Engineer: The target is a RidA family protein from Chloroflexota: MKYEKYSTNTTWEELAGFSRAVKVNNTVYTSGTTVTEIDLKNGITSVKAQSLRCLEIIESALKSFNATKEDIIYTRIYIDDDNDWEQAAMSHKSFFGNLCPANTLVKAGIIGDGLKVEIEAIAVIGD

The starting minibinder has 89 residues: GLSYPELVELEKETIEEEEEETADLKAALRKLRRQINASTDPEEKAALQAEFIEVADEEMAIDRGYTEKLNEIGDAELAIMKAMNEALQ

This is the structural model for those sequences.
């Protein structure tokens, strides 16, 4: 079994004992991903902006494992306000186009002021 | 403004445009992945990994532009769908 970890070296990763993403064999699991406090200060505040930025952060983690968006087979989207479900779903469609990964979209409280979206993903690296 | 069928067609064309514009970059990423996986030389692996990241960043930048355009089209589609649902109340 091949096991690799990817870290962005944040204090929270050390404090809570987690990695940004983990690869086991050809499968990558990302942690739940929100925008950063700097992203919020830079105006990335709407559900659409936060969704796109979360997915870009996930893509960045995946490229450390030589994986791309095409390798994503599953996404889970947590939204703080269920009135935002249409914007979250449309952002997901816009990002993935015809790739159409499996998806769960669910209302859940998101930890942190101003955070509206949290996303996690599973990727399977093909040959 | 565009009608709903015209927006659906524009969305389809936009996805096809992105696929065409990024095709060579995506093929390069798949080739680089194979080269990284086949390499037994740590220095060669590191150089290939750096190239993978550079090509991935280029592809992601193009993709971001298309995703933004698709978001705009989706907003227009959703607005029409909501107006139709309100008219049917």
């Amino acid at each position: 079994m091949k096991y690799e970890k990817y870290s962005t070296n944040t204090t929270w990763e050390e404090l809570a004992g987690f990695s940004r993403a983990v690869k086991v064999n050809n499968t990558v699991y990302t942690s739940g991903t929100t925008v950063t406090e700097i992203d919020l200060k830079n105006g990335i505040t709407s559900v659409k902006a936060q969704s796109l930025r979360c997915l870009e952060i996930i893509e960045s983690a995946l490229k450390s494992f030589n994986a791309t968006k095409e390798d994503i087979i599953y996404t889970r989207i947590y939204i703080d306000d269920d009135n935002d479900w249409e914007q979250a779903a449309m952002s997901h469609k816009s990002f993935f186009g015809n790739l159409c990964p499996a998806n769960t979209l669910v209302k859940a409280g998101i930890i942190g002021d101003g955070l509206k979206v949290e996303i996690e993903a599973i990727a399977v690296i093909g040959d | 403004g565009l009608s709903y069928p015209e927006l659906v067609e524009l969305e389809k064309e936009t996805i096809e445009e992105e696929e065409e514009e990024t095709a060579d970059l995506k093929a390069a990423l798949r080739k680089l992945r194979r080269q990284i996986n086949a390499s037994t030389d740590p220095e060669e692996k590191a150089a290939l990994q750096a190239e993978f990241i550079e090509v991935a960043d280029e592809e992601m930048a193009i993709d971001r532009g298309y995703t933004e355009k698709l978001n705009e089209i989706g907003d227009a589609e959703l607005a029409i769908m909501k107006a139709m649902n309100e008219a049917l109340q």

Where does it sit?

Analyst: Two binder helices lie across the target's helices around Lys48–Lys63 and Glu86–Phe95 and the neighbouring loops. All structures and binding outcomes here are computed, not measured.

Engineer: What does E19H+N71I+L78R do?

Analyst: Binder Glu19 and Asn71 hydrogen-bond to target Asn98 and Ser94 respectively, and Leu78 touches target Glu86. The candidate comes out behind in the prediction. Ile71 meets target Leu52 and Ser94, and Arg78 pairs with Glu86, but this may not repay the lost hydrogen bonds.

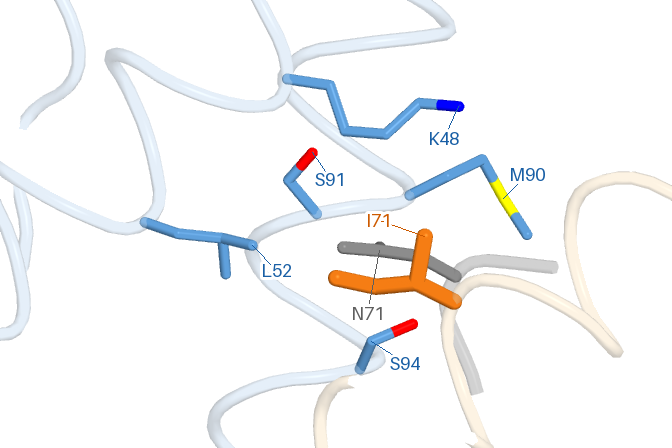
N71I near target Leu52 and Ser94, with the old side chain gray, the new orange and target residues blue. Each close-up shows one of several predicted models, with close polar atoms joined by dashes; the text follows the consensus of the predictions, so the two can differ.

Engineer: And I15A+R30K+I53Q+L70I?

Analyst: The original residues contact target Gly97, Glu70, Lys63 and Ser94, in that order. The modelled interaction gets weaker. The first three contacts fade, including the Glu70 salt bridge, while binder Ile70 touches Ser94 without the backbone hydrogen bond. Several losses probably add up.

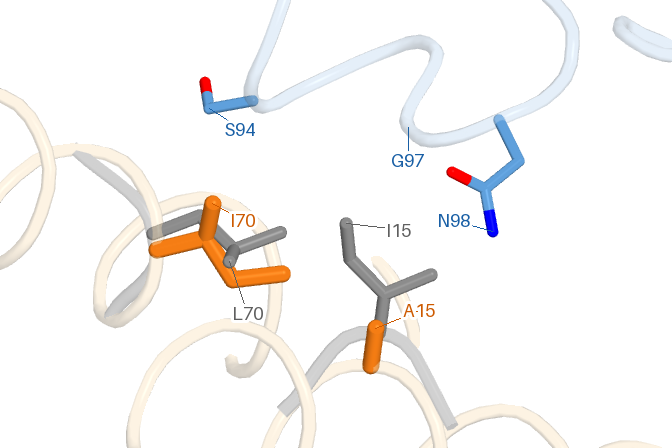
L70I and I15A beside target Ser94, Gly97 and Asn98.

Engineer: What about I15N+R33M?

Analyst: Binder Ile15 rests on target Gly97. Arg33 forms a salt bridge with target Asp71, touches Ile125 and hydrogen-bonds to the backbones of Asn66 and Gly126. The pair is predicted to be severely damaging. No reliable pose emerges, plausibly because methionine cannot supply arginine's polar network.

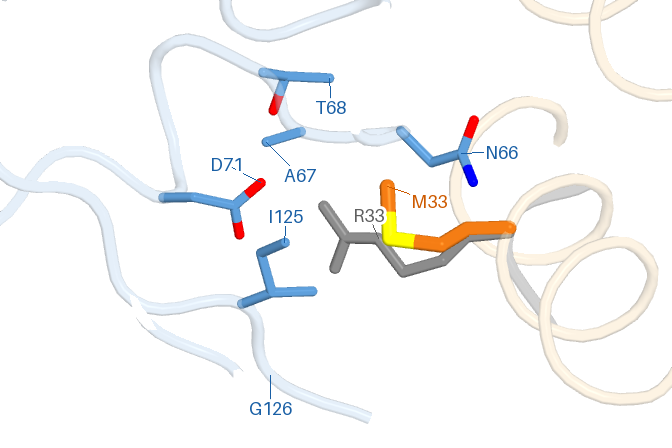
R33M laid onto the earlier pose, near target Asn66, Asp71 and Gly126.

Engineer: How does F52W+E59Q+N71D fare?

Analyst: Binder Phe52 lies against target Lys63 and Asn66, binder Glu59 faces the target's own Glu59, and Asn71 bonds to target Ser94. This is expected to enhance affinity and becomes the running best. Trp52 additionally covers target Ala67 and Thr68, Gln59 removes a like-charge pairing, and binder Asp71 reaches target Lys48 while still bonding to Ser94. Any of these could help.

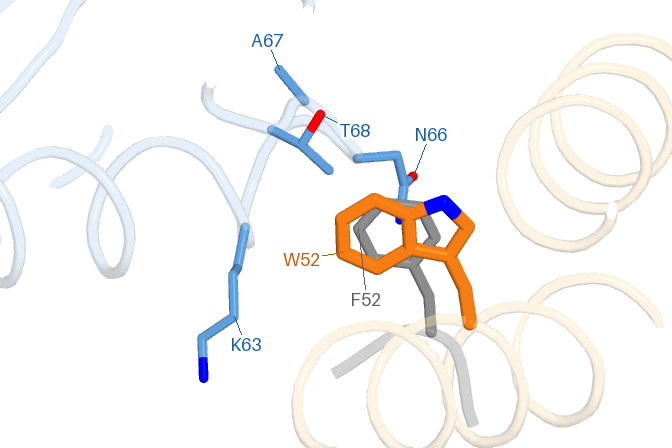
F52W beside target Lys63, Asn66, Ala67 and Thr68.

Engineer: From there, Q49N+D71M?

Analyst: Binder Gln49 hydrogen-bonds to target Asn66, and binder Asp71 contacts target Lys48 and Ser94. The modelled interaction gets stronger, so both substitutions carry forward. Asn49 keeps its bond, Met71 nestles among target Lys48, Leu52, Ser91 and Ser94, and binder Leu70 regains a backbone bond to Ser94. A flexible, nonpolar side chain seems to suit this patch.

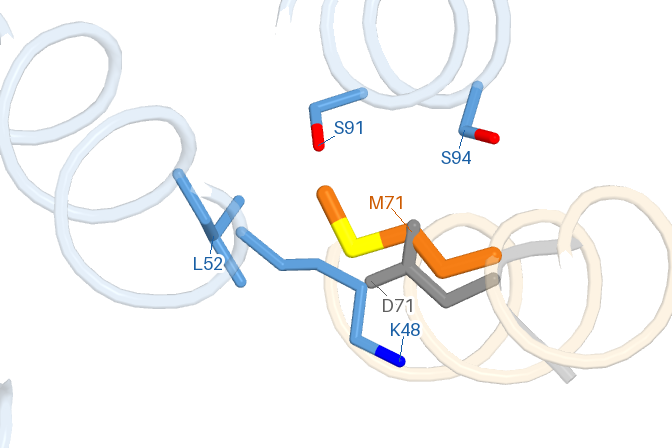
D71M among target Lys48, Leu52, Ser91 and Ser94.

Engineer: What happens with W52L+T67W?

Analyst: Binder Trp52 spans target Lys63 and the adjoining loop, while Thr67 touches target Ser94 and Phe95. The candidate is predicted to diminish binding sharply and cannot be placed with confidence. Leucine may cover too little, or tryptophan may crowd threonine's space.

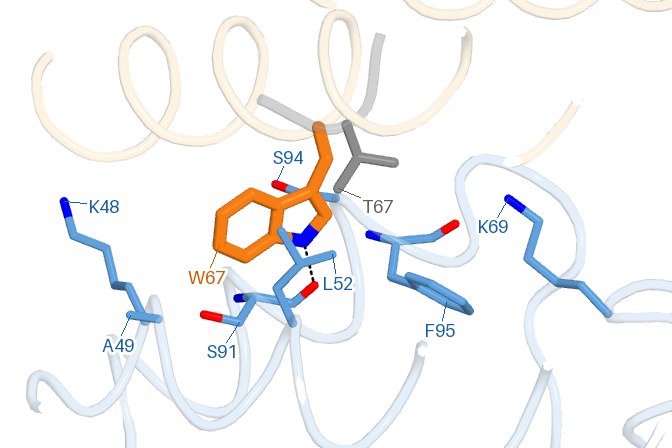
T67W near target Leu52, Ser94 and Phe95.

Engineer: And E11I+M71F?

Analyst: Binder Glu11 pairs with target Lys93, and Met71 occupies the patch by target Leu52. This comes out far behind in the prediction. The salt bridge disappears, Phe71 trades Leu52 for target Met90, and binder Leu70 loses its backbone bond. Either the missing charge or the rigid ring could be responsible.

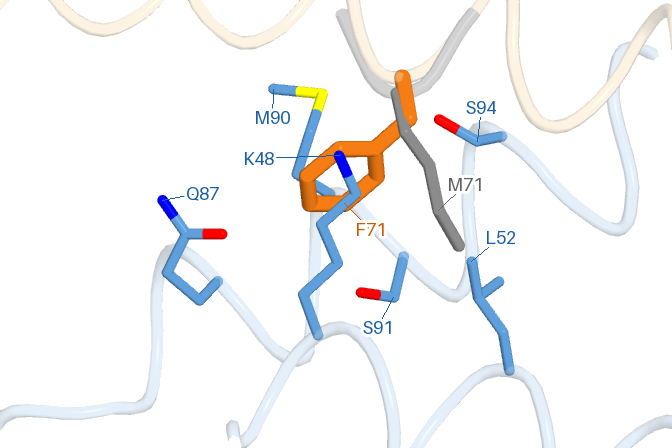
M71F near target Lys48, Leu52 and Met90.

Engineer: What of I15E+R33Q+W52Q+D75Y?

Analyst: Binder Ile15 touches target Gly97, Arg33 and Trp52 hold the loop around target Asn66, and Asp75 pairs with target Lys48. The set is expected to reduce affinity greatly. With no dependable pose, one can only infer that too many anchors go at once.

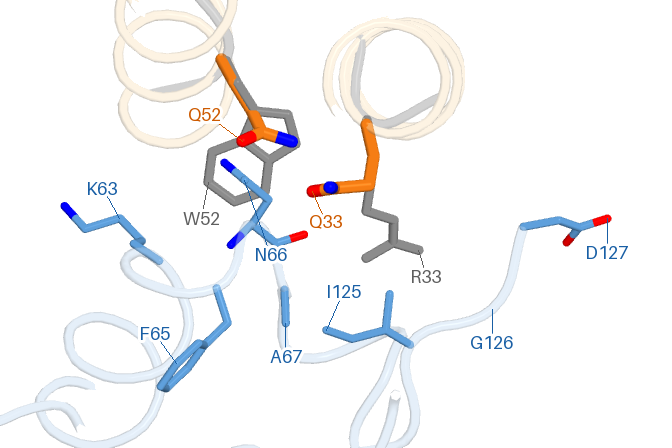
R33Q and W52Q laid onto the earlier pose, near target Lys63, Asn66 and Gly126.

Engineer: How about E19Q+I36T+D75E?

Analyst: Binder Glu19 bonds to target Asn98, Ile36 grazes target Asn66, and Asp75 pairs with target Lys48. The modelled interaction weakens. Glu75 keeps the bridge and adds target Met90, but Gln19 loses the hydrogen bond, and binder Thr36 and Arg33 do not rest against Asn66. Those loop losses may outweigh the gain.

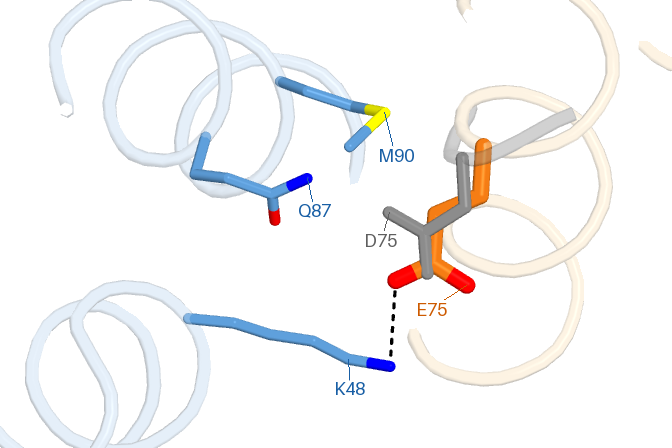
D75E beside target Lys48, Gln87 and Met90.

Engineer: And L29F+L78M?

Analyst: Binder Leu29 only brushes target Thr68, and Leu78 touches target Glu86. The pair is predicted to be damaging. Yet Phe29 settles against Thr68 and Met78 adds target Met90, so the contacts do not explain it.

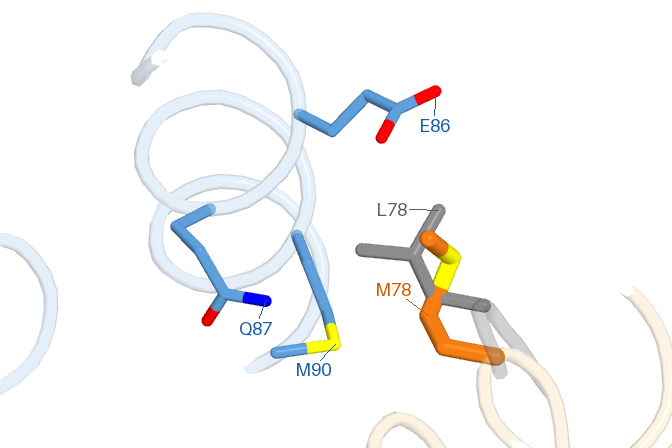
L78M beside target Glu86, Gln87 and Met90.

Engineer: What does I15N+M60F+L70Y+L78N do?

Analyst: Binder Met60 spans target Glu59 and Lys63, while Ile15, Leu70 and Leu78 meet target Gly97, Ser94 and Glu86. This is expected to reduce affinity. Asn15 bonds to target Asn98 and Asn78 touches target Met90, but Phe60 loses Lys63, Tyr70 lacks the backbone bond, and binder Lys82 releases Glu86. No single cause stands out.

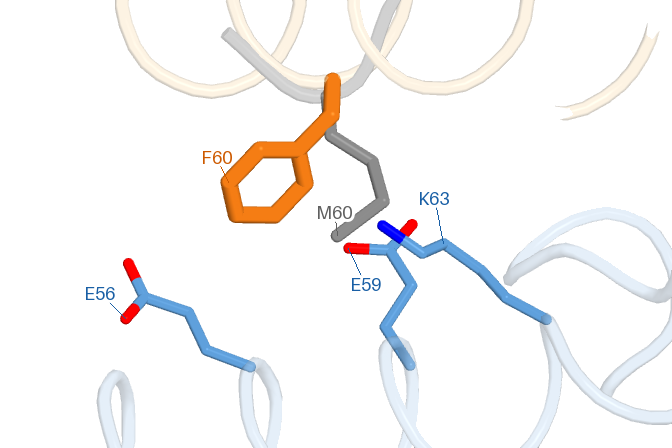
M60F near target Glu56, Glu59 and Lys63.

Engineer: What about N49Q+W52F+M71D+L78D?

Analyst: Binder Asn49 and Trp52 engage the target's Asn66 loop, Met71 its Leu52 patch, and Leu78 its Glu86. The candidate falls far behind in the prediction. The pose shifts: Gln49 adds a bond to target Lys63's backbone and Asp78 touches target Met90, but Phe52 retains only Asn66, and binder Asp71 only target Ser94. Reduced packing is a likely cause.

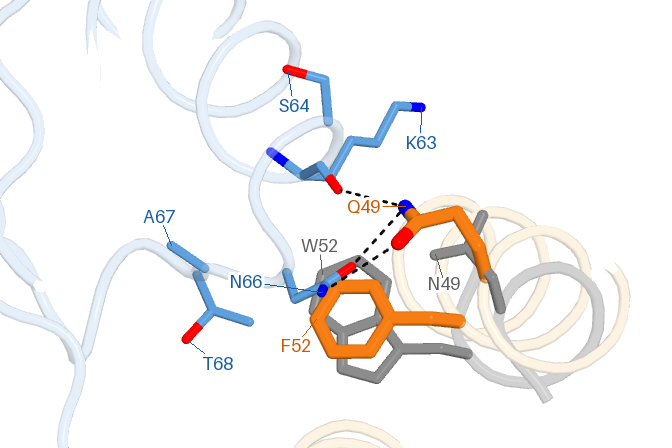
W52F and N49Q near target Lys63, Asn66 and Thr68.

Engineer: And R33Y+M71F?

Analyst: Binder Arg33 ties together target Asn66, Asp71 and Gly126, and Met71 sits against target Leu52 and its neighbours. The modelled interaction gets much weaker. Tyr33 keeps packing but loses the hydrogen bonds and salt bridge, while Phe71 again swaps Leu52 for target Met90. Both probably cost something.

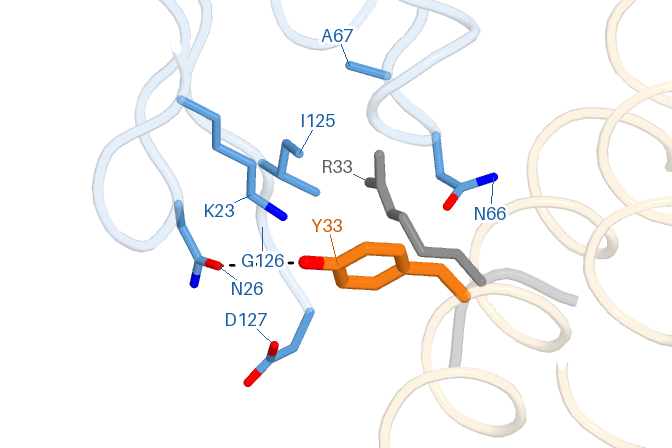
R33Y near target Asn66, Ile125 and Gly126.

Engineer: How does E11R+M60Q+R64Q+D75L fare?

Analyst: Binder Glu11, Arg64 and Asp75 form salt bridges with target Lys93, Glu56 and Lys48, and Met60 lies across target Glu59 and Lys63. The set is predicted to be highly damaging. No trustworthy pose remains, probably because the charges no longer complement the target's.

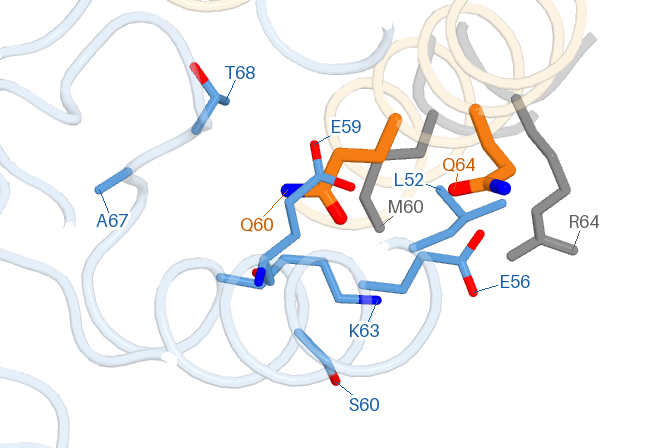
M60Q and R64Q laid onto the earlier pose, near target Glu56, Glu59 and Lys63.

Engineer: What of K26Y+E68L+L70V+G74Q?

Analyst: Binder Lys26 pairs with target Glu70, Glu68 has no lasting partner, Leu70 bonds to target Ser94, and Gly74 hardly reaches target Met90. The set is predicted to boost binding and becomes the running best. Tyr26 lies on target Thr68 and Glu70, Leu68 meets target Leu52, Val70 still touches Ser94, and Gln74 hydrogen-bonds to Met90's backbone. Binder Glu18 also pairs with target Lys69. Broader coverage apparently outweighs the lost salt bridges of binder Lys26 and Lys82 and the backbone bond of Leu70.

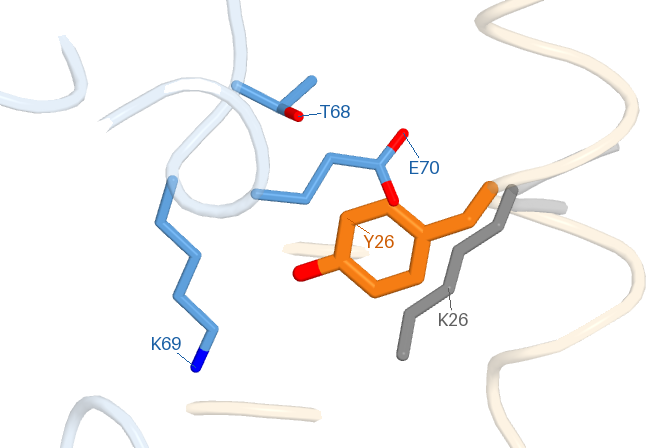
K26Y beside target Thr68, Lys69 and Glu70.

Engineer: And E21D+L78E+N85K?

Analyst: Binder Leu78 now rests on target Met90, while Glu21 and Asn85 make no persistent contact. These substitutions are predicted to be tolerated, with essentially no change, so the running best stays. Glu78 keeps Met90 and bonds to target Gln87, perhaps just repaying the cost of shedding water. The other two remain unengaged.

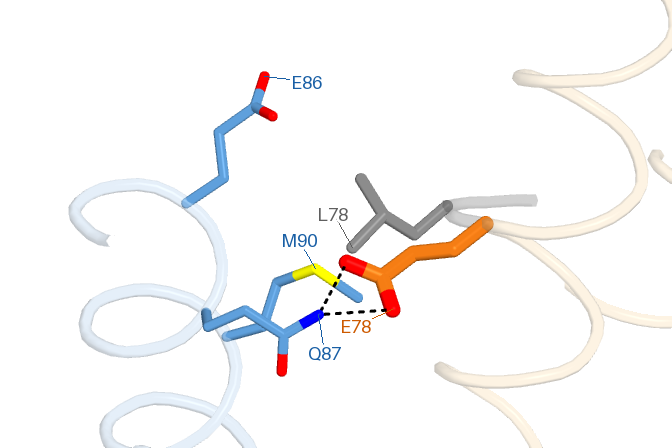
L78E beside target Glu86, Gln87 and Met90.

Engineer: Which design is best overall?

Analyst: The one carrying K26Y+Q49N+F52W+E59Q+E68L+L70V+N71M+G74Q, far ahead of the start in the prediction and with a confidently modelled interface: GLSYPELVELEKETIEEEEEETADLYAALRKLRRQINASTDPEEKAALNAEWIEVADEQMAIDRGYTLKVMEIQDAELAIMKAMNEALQ

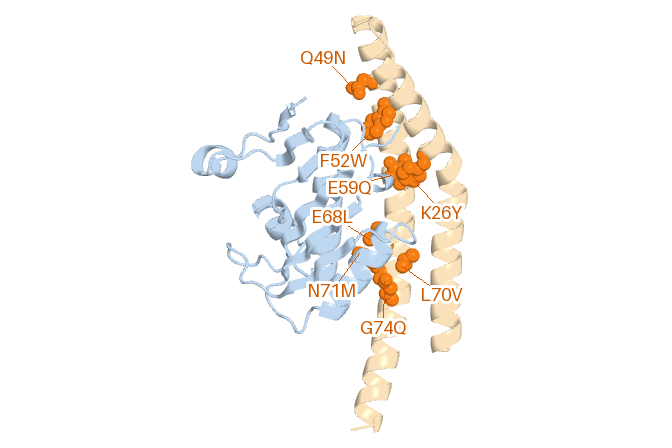
The final complex, target pale blue and binder pale orange, with side chains that differ from the start as orange spheres.

Engineer: What does this target want from a binder?

Analyst: The predictions favor arginine at binder position 33 for its polar network, tryptophan at 52 across the target's Asn66 loop, and flexible methionine at 71 against target Leu52. Binder Tyr26, Leu68 and Gln74 extend the packing. Around these, binder Glu11, Arg30, Asp57, Arg64 and Asp75 complement target Lys93, Glu70, Lys63, Glu56 and Lys48.

Candidates fare worst in the predictions when they replace binder Arg33, shrink Trp52, put aromatic rings at 67 or 71, or strip several salt bridges. Because the substitutions come in groups, each preference is an inference, and extra contacts alone do not guarantee better predicted binding.